The target is a polymerase beta nucleotidyltransferase domain-containing protein from Dissulfurispira thermophila.

Target sequence: MPDKVDIFRHMKDNLSSAEIPAEIVAVYLYGSALEGRLRGDSDIDIAILPSPNVAEDDVLRLISIMEDIVTKKAKEIGLNNKVSVFNLKGRLVSVLLQYSVISNGSLIYELQQLRPYRRAFENYVKSEYFDFIPYYRELTEIRHGKAEV

The starting design is a 63-residue minibinder: MKIDLDIAYDEKSNIFQIQVKVSSDDGSKSVYLTKNLNGKPSLKRRREETEKLLDEALEKFNS

Computed backbone of the complex, before any changes:
């Protein structure tokens, strides 16, 4: 159990543009795997940022490809956990989830040519989150006496 | 009682969606309401529409 297995470092060092479809601008690791507490029954949580012109049906293919790639890389370090891939630009995706990925997660792959697009996406998500969170807290915690757990 | 608020924007359709869910602590009862707005509304309008939608959800949950 106290192996030197660092899934973040392994993924970051071993994901390359030769394997990753050109339609993928960025890949993030988040969740329990990043927090250093990956359990045998936990998912390896991956989020992808597709390029701006990718059709929704093509994203499903990209998700499947990324599941296969990350599964293979995890097996290289002895991990057989299920891989879950999330599309950051899915239809009507939660801003709270987007923010959690880009803020608490870690970038493990990016397409250098589209770094400005990735940065703009991250800035957009942060802007929406910080506009939203104060009145979210007001409506849920202050007015209705309900703490978010 | 648990209150979950979220927002989402779909750039392709230019729809801004406000999402409100009110649920019992054991999950046996819930009300989920959404409101679609065309385009990205001002922060003031987003807050006003969220409060109205939450009030509606609470009324339905308590009825």
């Amino acid at each position: 159990m106290p192996d030197k297995v660092d899934i973040f470092r392994h993924m970051k060092d071993n994901l390359s543009s030769a394997e990753i479809p050109a339609e993928i601008v960025a890949v993030y690791l988040y969740g329990s795997a990043l927090e250093g507490r990956l359990r045998g029954d936990s998912d390896i949580d991956i989020a992808i940022l597709p390029s701006p012109n990718v059709a929704e049906d093509d994203v499903l293919r990209l998700i499947s490809i990324m599941e296969d790639i990350v599964t293979k890389k995890a097996k290289e370090i002895g991990l057989n956990n299920k891989v879950s891939v999330f599309n950051l630009k899915g239809r009507l995706v939660s801003v709270l989830l987007q923010y959690s990925v880009i803020s608490n997660g870690s970038l493990i792959y990016e397409l250098q040519q589209l770094r400005p697009y990735r940065r703009a996406f991250e800035n957009y998500v942060k802007s929406e989150y910080f506009d939203f969170i104060p009145y979210y807290r007001e409506l849920t915690e202050i007015r209705h006496g309900k703490a978010e757990v | 009682m648990k209150i979950d608020l979220d927002i989402a924007y779909d750039e392709k359709s230019n729809i801004f969606q406000i999402q409100v869910k009110v649920s019992s602590d054991d999950g046996s009862k819930s009300v989920y309401l959404t409101k679609n707005l065309n385009g990205k509304p001002s922060l003031k309008r987003r807050r006003e529409e969220t409060e109205k939608l939450l009030d509606e959800a609470l009324e339905k949950f308590n009825s």

The site spans a target loop around L92 and S94, the neighbouring V95 and L96, and a helical stretch from Y124 to T140. All structures and binding outcomes here are computed predictions, and none comes from an experiment. Substitutions are always in the binder, and each mutant is compared with its parent, the best design so far.

## D25S+L58I

Problem: Would D25S+L58I be considered an affinity-maturing change?

Solution: No, predicted affinity stays flat. Loop position 25 makes no lasting contact either way, while helix position 58 goes from grazing target H144 to resting against target R143.

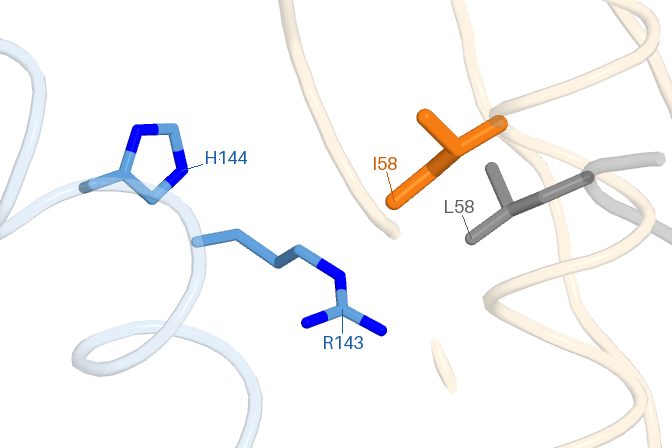
L58I beside target R143 and H144, with the old side chain gray, the new one orange and target residues blue. The close-ups each come from a single predicted structure, whose polar contacts are dashed; the description keeps to bonds found in a majority of the models.

## L43I

Problem: Does L43I undermine what the parent already does well?

Solution: No, it is predicted to keep pace. Both of these similar side chains lie against target D131 from the binder's helix.

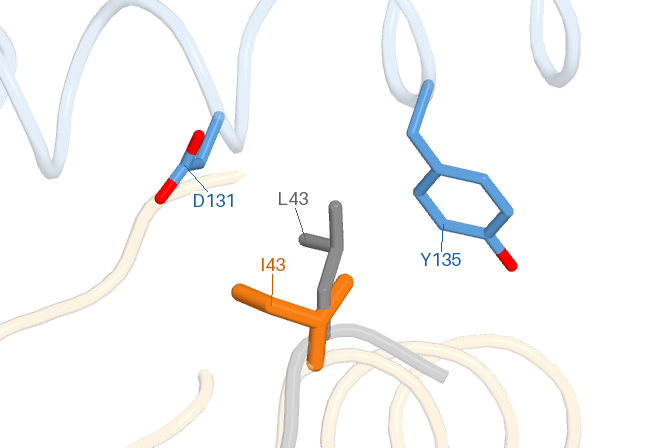
L43I with target D131 and Y135.

## R46D+E51D

Problem: Could R46D+E51D give the binder a tighter hold?

Solution: No, the predicted hold is far looser, with no reliable placement. In the parent's helix, R46 forms a salt bridge with target E128, and E51 with target R143. Reversing one charge and shortening the other side chain may spoil both pairs, but their effects cannot be separated.

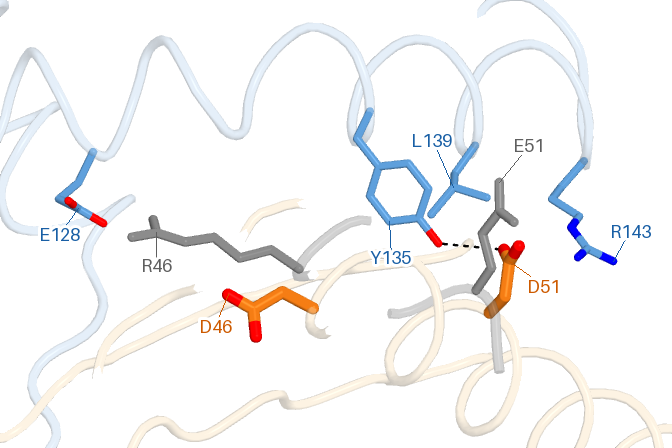
R46D+E51D with target E128, Y135, L139 and R143.

## L58K

Problem: Would L58K mature affinity?

Solution: Yes, predicted affinity improves, and this mutant becomes the parent. Leucine only brushes target H144 and lysine finds no stable partner, so the contacts do not explain the gain. Binder A8 picks up target V93, but it also does so in the earlier neutral mutants.

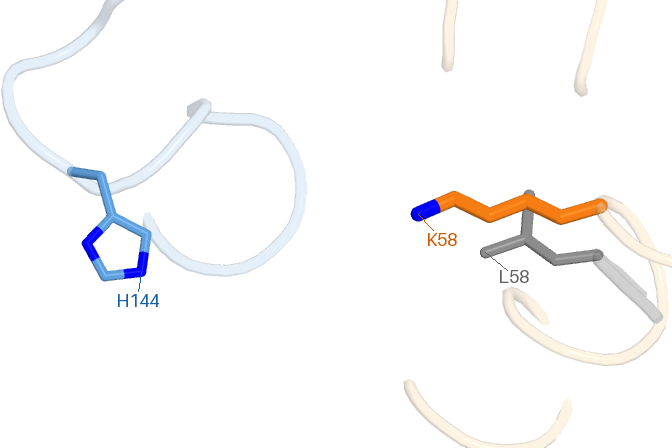
L58K near target H144.

## D4E

Problem: Does D4E undermine the parent?

Solution: Yes, predicted binding weakens. Aspartate in the first strand has no lasting target contact, and the longer glutamate merely grazes target Y136, leaving the cause unclear.

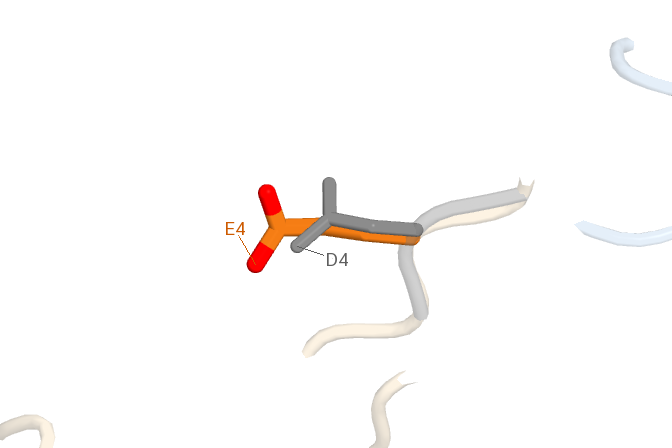
D4E, with no target residue near enough to draw.

## I7K

Problem: Could I7K tighten the hold?

Solution: No, a far looser hold is predicted, and the binder's position becomes uncertain. In the first strand, I7 shares a backbone hydrogen bond with target V95 and nestles against it and target F132. Burying a charge among these nonpolar side chains is probably costly.

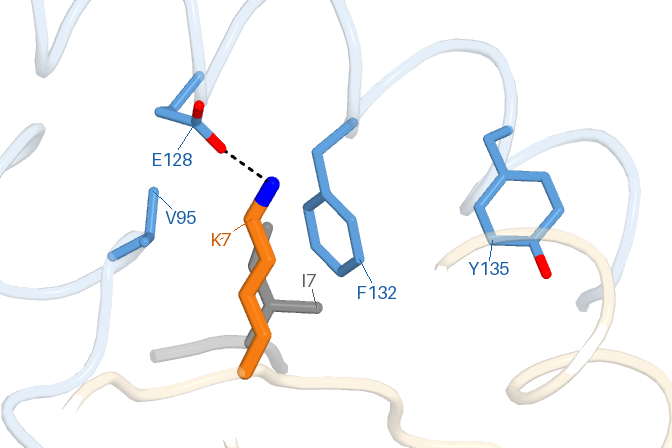
I7K with target V95, E128, F132 and Y135.

## R47L

Problem: Would R47L count as affinity maturation?

Solution: No, predicted affinity erodes sharply, and no dependable pose emerges. From the binder's helix, R47 leans on target Y135 and forms a salt bridge with target E138. The shorter, uncharged leucine cannot make that bridge and apparently offers nothing in exchange.

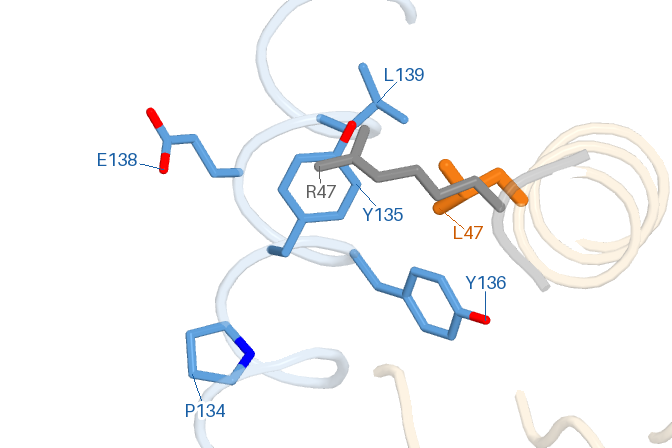
R47L with target Y135, E138 and L139.

## D4E+E51K

Problem: Does D4E+E51K undercut the parent's strengths?

Solution: No, it keeps pace in the prediction. Position 4 stays free, and position 51 touches target L139 with either charge. Binder R46 gains contact with target Y135, and binder L54 with target L139. Since D4E alone is harmful, E51K may offset it, but neither is carried forward.

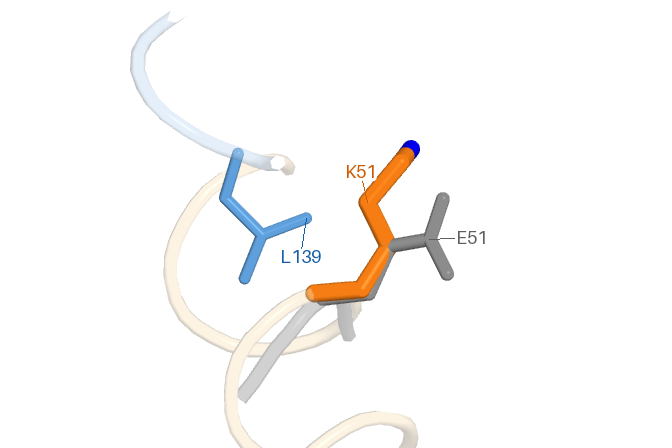
E51K beside target L139.

## K12Y

Problem: Could K12Y strengthen the binder's grip?

Solution: No, the modelled grip loosens. This loop position keeps its hydrogen bond to the backbone of target V54, and tyrosine adds contact with target A55 and E56. Losing a positive charge near that glutamate may outweigh the added surface.

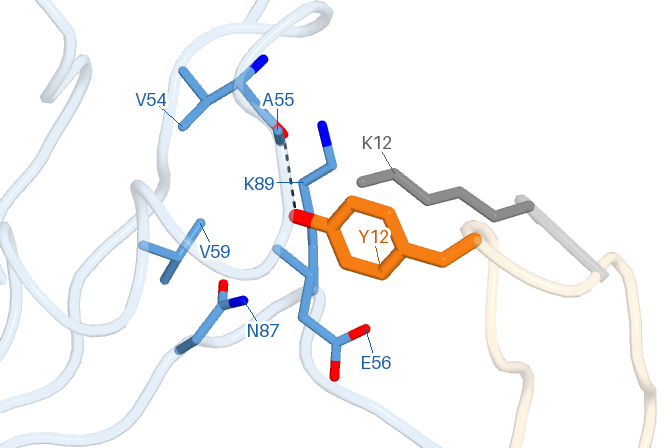
K12Y with target V54, A55 and E56.

## L5P

Problem: Would L5P be an affinity-maturing substitution?

Solution: No, it erodes predicted affinity and leaves the pose unresolved. In the first strand, L5 fits against target Y136, L139 and T140. Proline has less reach and lacks a backbone amide hydrogen, so it probably disturbs both the packing and the strand.

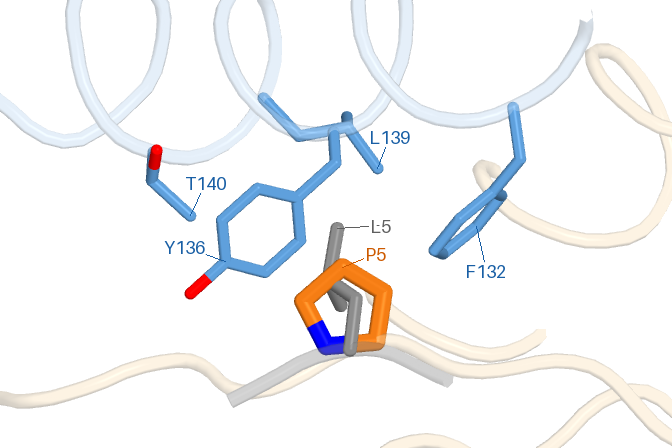
L5P with target F132, Y136, L139 and T140.

## A8M

Problem: Does A8M undermine the existing interface?

Solution: Yes, computed binding is weaker. Methionine keeps this strand position's contacts with target L92 and V93 and adds target S94, but binder Q17 loses touch with target L92. The larger side chain may crowd its neighbour.

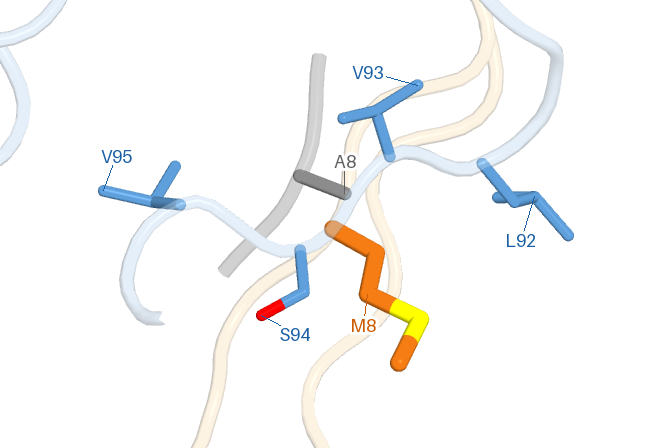
A8M with target L92, V93, S94 and V95.

## L5K+Q17H

Problem: Could L5K+Q17H give a firmer hold?

Solution: No, the expected hold is much looser, and the binder cannot be placed with confidence. Binder L5 normally meets target Y136, L139 and T140, while Q17, in the second strand, meets target L92. A charge in the leucine's largely nonpolar patch is a plausible cause, though neither substitution is tested alone.

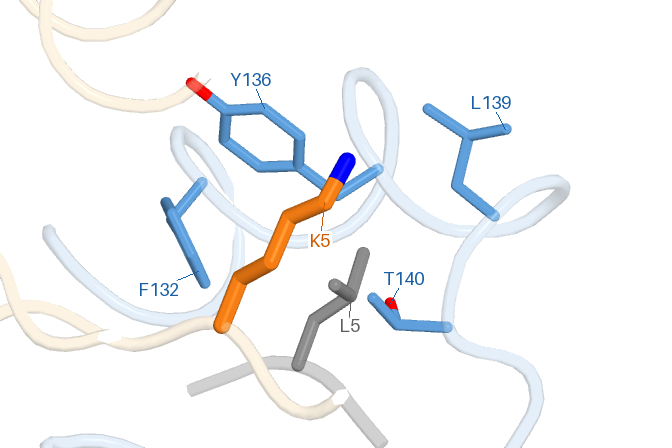
L5K with target F132, Y136, L139 and T140.

## R46H

Problem: Would R46H mature the parent's affinity?

Solution: No, predicted affinity falls. Histidine gives up the salt bridge with target E128 to touch target F132 and hydrogen-bond to target Y136. Binder R47 also loses its bridge to target E138, and binder L43 leaves target D131. The new contacts seem not to repay these losses.

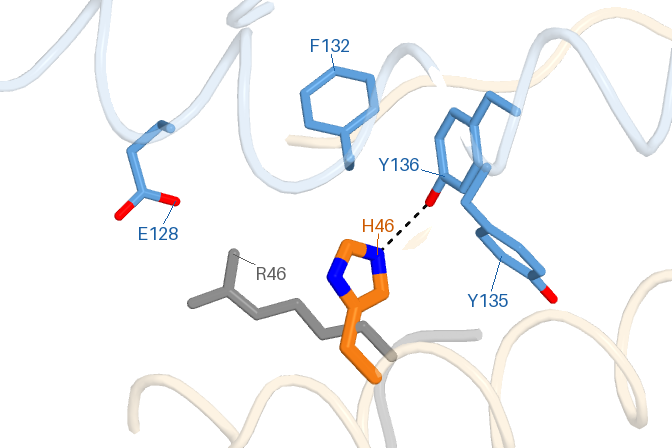
R46H with target E128, F132, Y135 and Y136.

## Q19R+K52A

Problem: Does Q19R+K52A undermine what the parent does well?

Solution: No, it is predicted to build on it, and both substitutions are carried forward. In the second strand, Q19 only skims target L92, whereas arginine hydrogen-bonds to that residue's backbone. Helix position 52 has no persistent contact either way. The new bond may help, but the gain belongs to the pair.

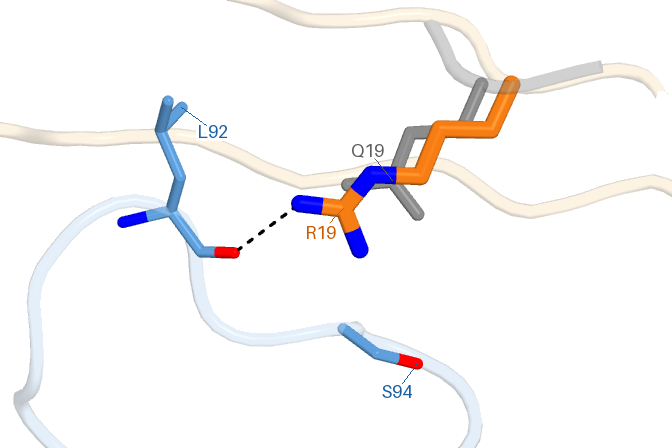
Q19R with target L92 and S94.

## R46Y+R47Y

Problem: Could R46Y+R47Y hold the target more tightly?

Solution: No, the predicted hold stays similar, and the parent is kept. The bridges to target E128 and E138 vanish, and the binder shifts, laying its tyrosines against target Y135, E138, L139 and I142. Aromatic packing in a different pose appears to compensate for the lost charge pairs.

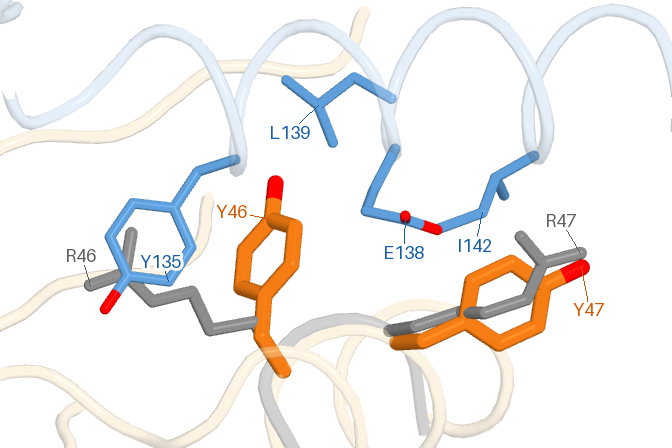
R46Y+R47Y, with the old binder laid onto the new pose, beside target Y135, E138, L139 and I142.

## T50H

Problem: Would T50H qualify as affinity maturation?

Solution: Yes, predicted affinity rises greatly, making this the new parent. From the binder's helix, threonine touches target Y135 and L139. Histidine instead sits against target F132 and Y135 and hydrogen-bonds to the tyrosine. A polar ring likely suits this aromatic patch by combining packing with hydrogen bonding.

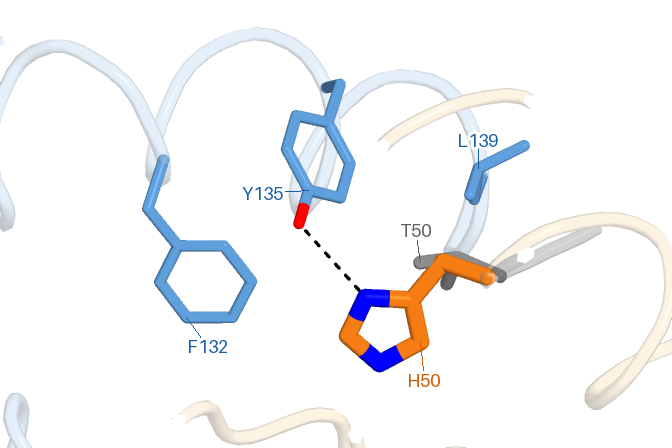
T50H with target F132, Y135 and L139.

## D6H

Problem: Does D6H undercut the parent?

Solution: Yes, predicted binding drops steeply. Both residues at this strand position hydrogen-bond to target S94 and touch target L96, so the contacts do not account for it. Aspartate's charge or small size may matter.

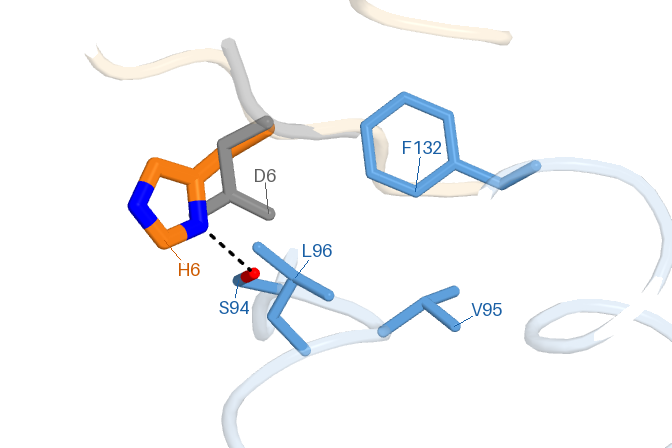
D6H with target S94, V95, L96 and F132.

## K40A+L43Y

Problem: Could K40A+L43Y secure a tighter hold?

Solution: No, the modelled hold is far looser. Alanine removes the loop lysine's hydrogen bond to target Y124 and salt bridge with target E128. Tyrosine at 43 keeps contact with target D131 and adds target Y135. New salt bridges form elsewhere, but binder K58 approaches the like-charged target R143. Losing K40 is a plausible cause, though it is not isolated.

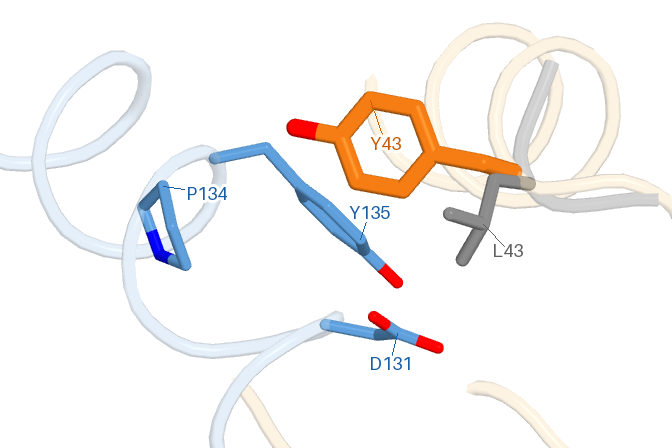
L43Y with target D131, P134 and Y135.

## What the predictions favor

The best design carries Q19R+T50H+K52A+L58K and is predicted to bind far better than the start, with a confidently modelled interface.

Final sequence: MKIDLDIAYDEKSNIFQIRVKVSSDDGSKSVYLTKNLNGKPSLKRRREEHEALLDEAKEKFNS

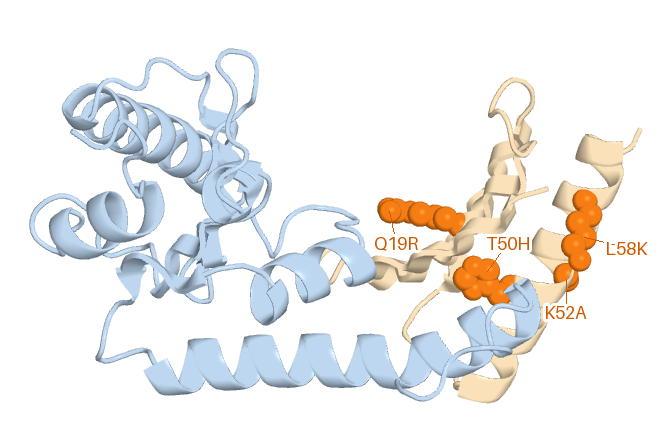
The final complex, with the target pale blue, the binder pale orange and side chains that differ from the start as orange spheres.

In the binder's first strand, the predictions favor hydrophobic L5 and I7 against target V95, F132, Y136 and L139, with aspartate at 6 and a small residue at 8. Arginine at 19, favored together with alanine at 52, reaches the backbone of target L92.

In the binder's helix, they strongly favor histidine at 50 against target F132 and Y135, and prefer lysine to leucine at 58. Positive side chains complement the target's acids: binder K12 meets target E56, binder K40 and R46 meet target E128, and binder R47 meets target E138. Paired tyrosines at 46 and 47 are tolerated without gain.

The predictions disfavor charge or proline in the strand's hydrophobic positions, extra bulk at 6 or 8, and giving up those positive side chains without compensation. Added contact alone does not reliably improve predicted binding.